Engineer: A phenylalanine flanked by valines sits on a strand of the target, glycine cleavage system H protein from Paramagnetospirillum magneticum. A helical minibinder of 70 residues is modelled against it.

The target sequence: MSSKRFTKDHEWIEVDGDVGTVGISDYAQHALGDVVFVEVPEPGRVVAKGAEAAVVESVKAASEVYSPVSGTVTAGNQAIVDQPGLVNEAAEGAAWFFKLTLSNPGEVADLMDQAAYDAYLKTLE

The starting binder: GISDRARRIADMARYVIEVARRAGASEERLDELREVAGRVESASHRELRAIVRLFKDVYHEAEERLARMQ

Predicted complex (target, then binder):
């Protein structure tokens, strides 16, 4: 069972205490195709909900990864910077993009749970 | 060995060079692109970003040309 919450821009967040882990959905990595380049935010960066926090690139597309919630970045995932292919292989697991300390936990309630996200994806077909 | 990032960017570069060849790029231009692709293994992060953006631009230009050729 997934505890992930999703945005309409295909980011996910999982929250443990006051720390959120953010990545992109499997739908997003599939739409991008082979990922070749990733940039992640530096620790200490303050981000607002909806702000550009990371970049993921394929030959077909570039996508900004927007923060689903407001907070302060505590870690960027260097593994996907060094191995962008992890994004294609494990988008919703090992290939997280960044972690942040939430400054406004109530923002999580605005996000789609898995069932709502799956329904949303069907509207895009 | 070669990093995953370097391998993926090199593979992308080879693909884009072939698309450019089909779109009518000169052999001189193709050789220039191959030379840039050869730098990927030793490139810094900033250099890799620039290389990726170059090959994305080449790809889009080539695709537009192929579309006009039908």
């Amino acid at each position: 069972m997934s505890s992930k919450r999703f945005t309409k821009d295909h980011e996910w967040i999982e929250v443990d205490g006051d720390v959120g882990t953010v990545g992109i959905s499997d739908y997003a990595q599939h739409a991008l195709g082979d990922v070749v380049f990733v940039e992640v935010p530096e620790p200490g960066r303050v981000v607002a909900k909806g702000a550009e926090a990371a970049v993921v690139e394929s030959v077909k597309a570039a996508s900004e990864v927007y923060s689903p919630v407001s907070g302060t970045v505590t870690a960027g995932n260097q593994a996907i910077v060094d191995q962008p292919g992890l994004v294609n292989e494990a988008a919703e697991g090992a290939a997280w993009f960044f972690k942040l300390t939430l400054s406004n936990p109530g923002e999580v309630a605005d996000l789609m749970d898995q069932a709502a996200y799956d329904a949303y994806l069907k509207t895009l077909e | 060995g070669i990093s995953d990032r370097a391998r993926r960017i090199a593979d992308m570069a080879r693909y884009v060079i072939e698309v450019a060849r089909r779109a009518g790029a000169s052999e001189e231009r193709l050789d220039e692109l191959r030379e840039v692709a050869g730098r990927v293994e030793s490139a810094s992060h900033r250099e890799l970003r620039a290389i990726v953006r170059l090959f994305k631009d080449v790809y889009h230009e080539a695709e537009e040309r192929l579309a006009r050729m039908q």

Analyst: Binder helices 1 and 3 meet that phenylalanine, F37, along with the target's hydrophobic V36 and V59 and acidic E39 and E57. All structures and outcomes here are computed predictions, untested by experiment.

Engineer: The first step is D to E at binder position 4, where aspartate touches target Q83 and hydrogen-bonds to the G85 backbone. Is that affinity-enhancing, reducing or neutral?

Analyst: Neutral, as predicted, so the starting design remains the current lead. The longer glutamate keeps Q83 but loses the hydrogen bond, which may therefore contribute little.

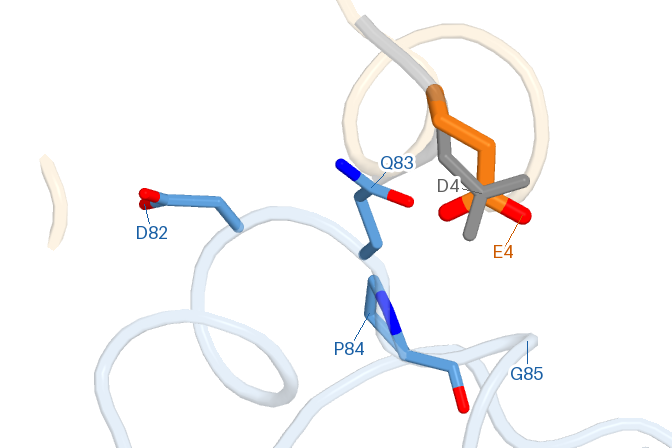
D to E at position 4 near target Q83 and G85, with the old side chain gray, the new one orange and target residues blue. In every panel, a dashed line is a polar contact in that particular model; the description keeps to bonds found in a majority of the models.

Engineer: Binder K56 rests against target V59 and hydrogen-bonds to the backbone of S58 and A61. With K to Q at position 56, is binding tighter or looser?

Analyst: Neither; it is expected to bind about as well, and the lead stands. Glutamine gives up V59 but keeps the backbone bonds, which perhaps suffice to match lysine.

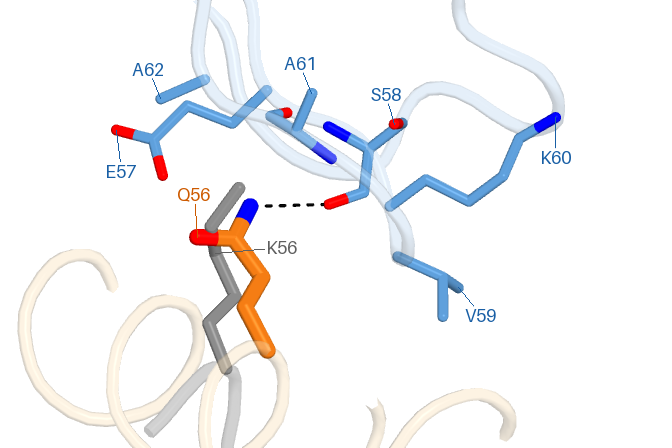
K to Q at position 56, beside target S58, V59 and A61.

Engineer: Take those same residues, facing target Q83 and G85 and the stretch from S58 to A61. Would binding suffer with D to E at position 4 plus K to R at position 56?

Analyst: No, predicted binding improves, and the pair becomes the current lead. Binder E4 touches Q83, while R56 forms a salt bridge with target E57, bonds to the S58 backbone and lies along V59 through A62. Binder R49 also gains a bridge to E57 as R53 loses its own. Arginine's broad, charged tip is a plausible cause, since the position 4 replacement is neutral alone, but the two could act together.

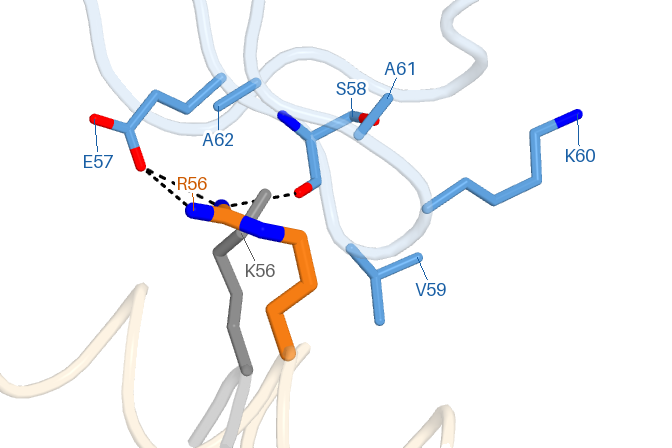
K to R at position 56, with target E57 through A62.

Engineer: Binder L48 leans on target F37. How does L to R at position 48 affect the thermodynamic favourability of binding?

Analyst: It drops sharply in the prediction, so leucine stays. No reliable binding arrangement emerges. A long, charged side chain probably fits poorly where leucine meets the aromatic ring.

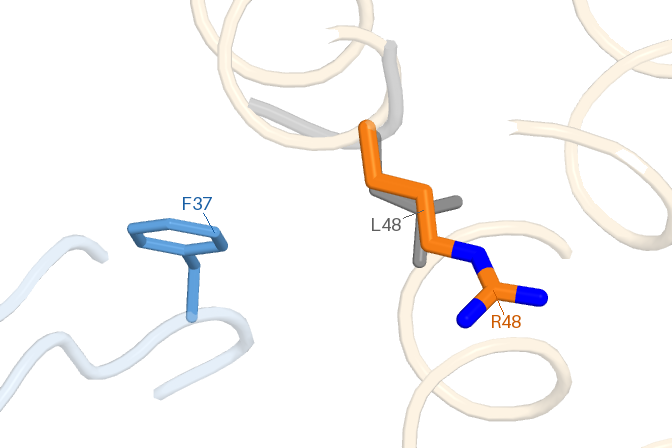
L to R at position 48, next to target F37.

Engineer: Categorise E to H at position 4 together with R to L at position 56. The glutamate touches target Q83, and the arginine engages E57 through A62.

Analyst: Predicted to be affinity-reducing, and neither is kept. The binder cannot be placed with confidence. Leucine's side chain offers no salt bridge or hydrogen bond, which may explain the loss, though histidine could share the blame.

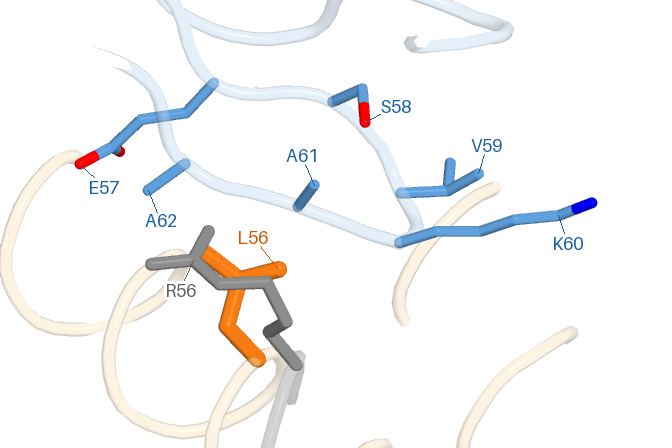
R to L at position 56, alongside target E57 through A62.

Engineer: Binder R5 touches target P84, and its backbone hydrogen-bonds to that of D82. Does R to E at position 5 tighten or loosen binding?

Analyst: Binding is predicted to be much looser, with no dependable pose, so arginine remains. Reversing the charge near the acidic D82 plausibly causes repulsion.

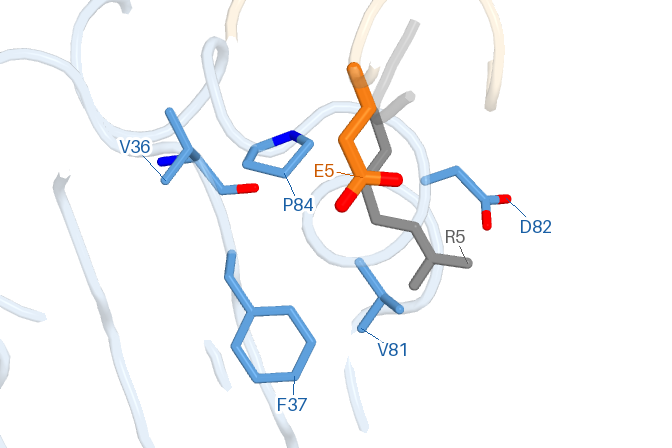
R to E at position 5, near target V36, F37, D82 and P84.

Engineer: Binder R53 only grazes target E57 in the current lead. Would R to K at position 53 hurt binding?

Analyst: Yes, modelled binding suffers, and the lead is unchanged. Lysine makes no lasting contact with the target. It keeps the charge, so its shorter reach or smaller tip may be the problem.

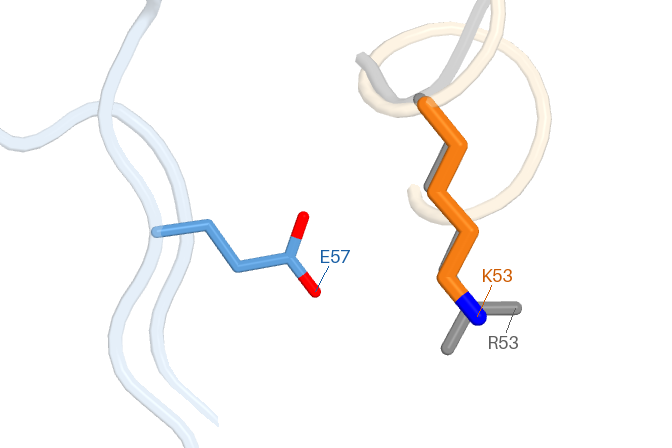
R to K at position 53, with target E57.

Engineer: Binder H45 sits against target F37 and hydrogen-bonds to E39. What does H to R at position 45 do to the favourability of binding?

Analyst: The computed favourability goes down, so this step is not carried forward. Arginine keeps F37 and forms a salt bridge with E39, but binder L48 loses its contact with F37. That lost hydrophobic contact may outweigh the new charge pair.

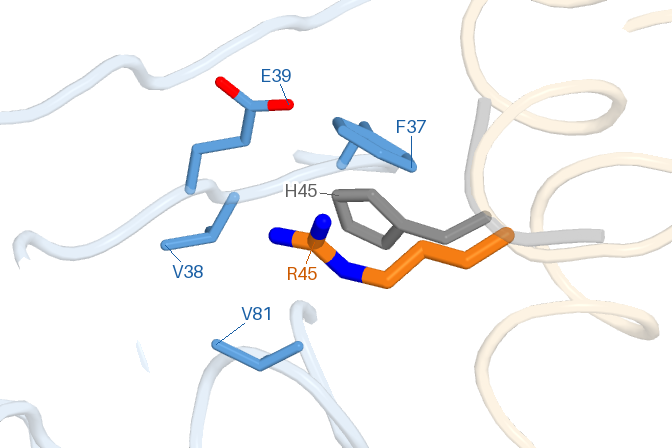
H to R at position 45, beside target F37 and E39.

Engineer: Binder M12 lies against target V36 and V59. How would you categorise M to F at position 12?

Analyst: Affinity-enhancing in the prediction, and it joins the current lead. Phenylalanine meets target V59 and K60. Helix 1 contacts shift too: binder R5 trades its D82 bond for one to the V36 backbone and touches V36 and F37, while E4 leaves Q83. The rigid ring probably suits the valine and the hydrocarbon stem of the lysine, and the shift may help as well.

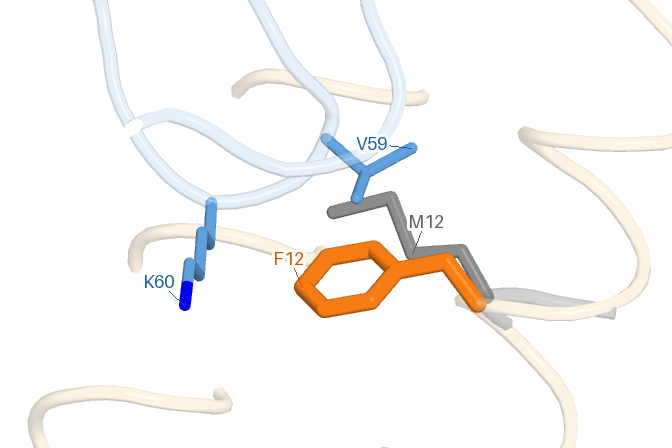
M to F at position 12 near target V59 and K60, with the old binder laid onto the new pose.

Engineer: Binder I9 contacts target V36. Does I to M at position 9 give tighter or looser binding than the current lead?

Analyst: Far looser, by prediction, so isoleucine stays. The variant has no trustworthy placement. A compact, branched side chain may fit against V36 in a way that flexible methionine cannot.

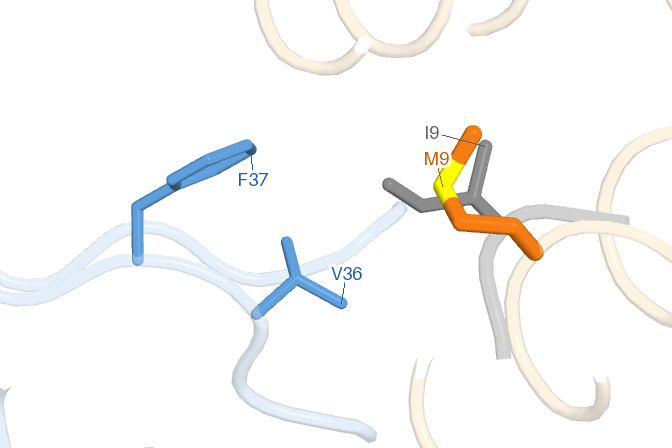
I to M at position 9 near target V36 and F37, with the variant laid onto the earlier design's pose.

Engineer: Binder L48 now just brushes target F37. Would binding suffer from L to F at position 48?

Analyst: Yes, it is expected to suffer greatly. Again no reliable pose appears, and leucine is retained. Since both arginine and phenylalanine do badly here, limited room is a likelier shared explanation than charge.

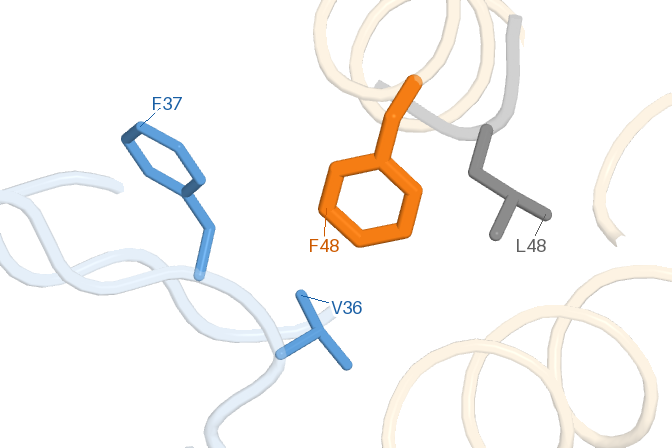
L to F at position 48, beside target V36 and F37.

Engineer: Binder R8 touches target D34 and V36, and hydrogen-bonds to N88 and the V35 backbone. How does favourability respond to R to K at position 8?

Analyst: It falls in the model, so arginine stays. Lysine still touches D34 and V36 but loses the hydrogen bonds. Arginine's forked tip can reach separate partners at once, which apparently matters beyond its charge.

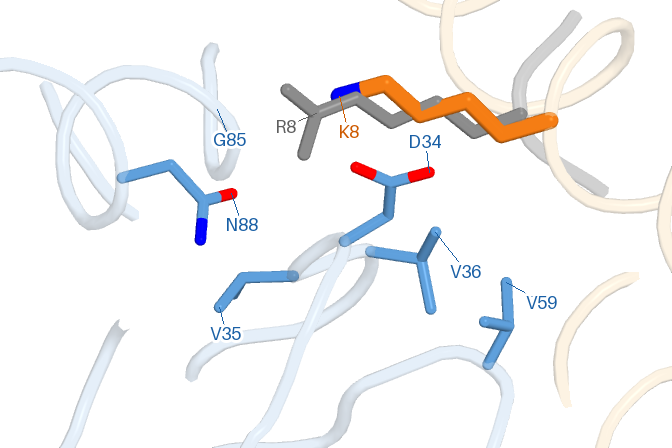
R to K at position 8, among target D34, V35, V36 and N88.

Engineer: Categorise H to R at position 45 on the current lead, where the histidine touches only target F37.

Analyst: Predicted to be affinity-enhancing this time, and it is carried forward. Arginine also touches only F37, so the contacts do not explain the gain. With binder F12 present, histidine already lacks its E39 bond and L48 hardly reaches F37, so there may be less to lose. The same replacement can fare differently in a different background.

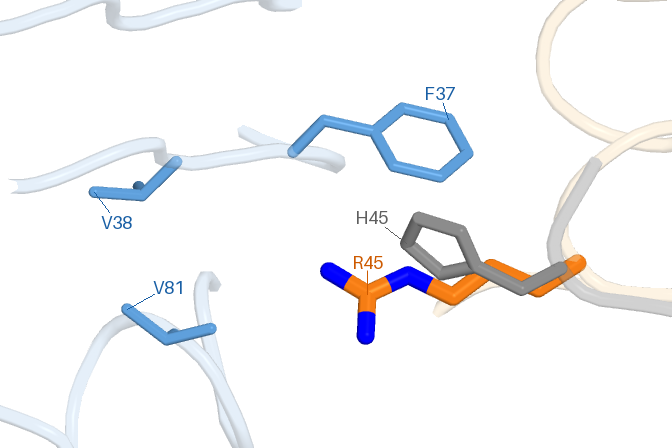
H to R at position 45, with target F37, V38 and V81.

Engineer: Binder R5 lies across target V36 and F37 and bonds to the V36 backbone. Is binding tighter or looser with R to A at position 5?

Analyst: Looser, as computed, and the lead holds. Alanine keeps only a contact with V36, although binder I9 now reaches F37. Losing arginine's hydrogen bond and long contact surface is the likely cost.

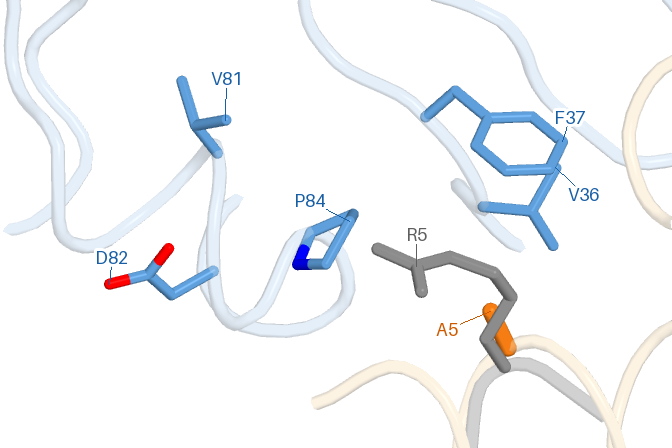
R to A at position 5, near target V36 and F37.

Engineer: In the current lead, binder R53 again forms a salt bridge with target E57. Would R to I at position 53 harm binding?

Analyst: Yes, the predicted harm is large, so arginine stays. Isoleucine has no steady contact with the target. Together with the lysine result, this suggests that the position needs both positive charge and reach.

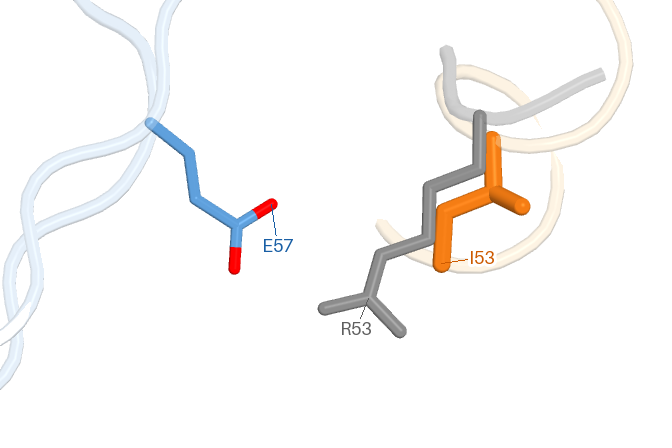
R to I at position 53, with target E57.

Engineer: How is favourability affected by R to A at position 5 combined with A to F at position 25? Binder R5 engages target V36 and F37, while A25, in a binder loop, has no stable target contact.

Analyst: It goes down steeply in the prediction, and both are discarded. A5 again touches only V36. Binder F12 loses target K60, while R56 gains a bond to that residue's backbone. The loss exceeds that from the position 5 replacement alone, so F25 seems to add harm. It makes no steady target contact, leaving the mechanism unclear.

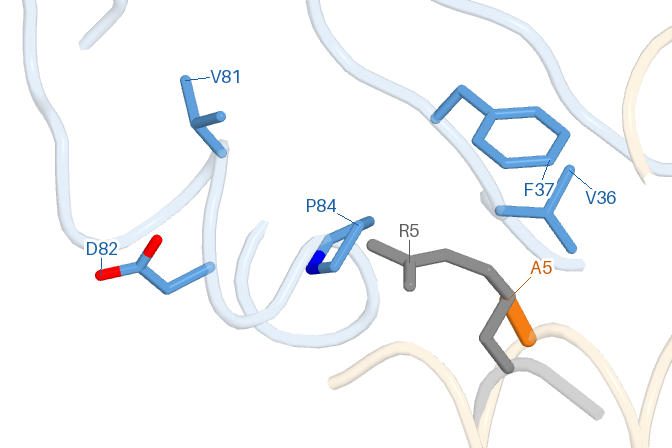
R to A at position 5 in the paired replacement, near target V36 and F37.

Engineer: Binder A67, on helix 3, makes no lasting contact with the target. Which category fits A to E at position 67?

Analyst: Affinity-neutral, as modelled, so alanine is kept. Glutamate does not engage the target either, which is probably why little changes.

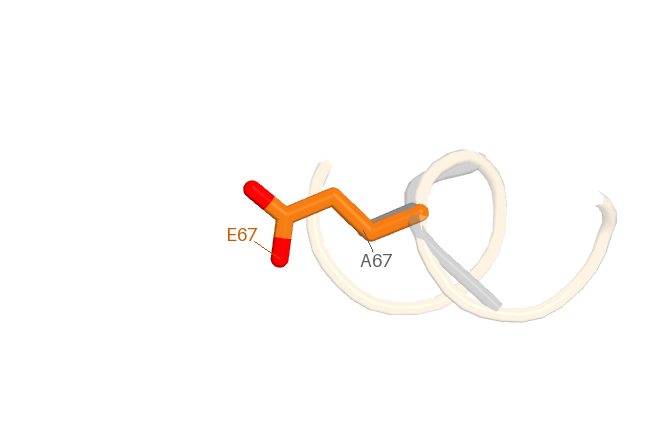
A to E at position 67, with no target residue close enough to be drawn.

Engineer: Which design is best overall?

Analyst: The one carrying D to E at position 4, M to F at position 12, H to R at position 45 and K to R at position 56. It is predicted to bind far better than the start, with a confidently modelled interface.

Its sequence: GISERARRIADFARYVIEVARRAGASEERLDELREVAGRVESASRRELRAIVRLFRDVYHEAEERLARMQ

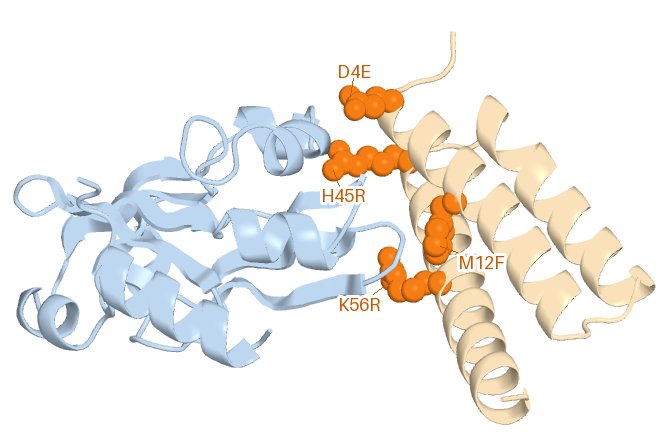
The whole final complex, with the target pale blue, the binder pale orange and side chains that differ from the start as orange spheres.

Engineer: What does this target want from a binder?

Analyst: The predictions favour hydrophobic cover for target V36, F37 and V59, bordered by arginines. On binder helix 1, that means branched I9 against V36, aromatic F12 against V59 and K60, and R5 and R8 bonding to the target backbone.

On helix 3, they favour R49, R53 and R56 around target E57, with R49 also pairing with E39 and R56 bonding to the backbone of S58 and V59. Binder R45 on F37 helps only in the design that has F12. Binder V52 meets V59 and H60 bonds to the K60 backbone, though these, like R49, are never varied.

The predictions argue against lysine in place of arginine at binder positions 8 and 53, isoleucine at 53, an acidic or very small side chain at 5, methionine at 9, and bulkier substitutes for leucine at 48.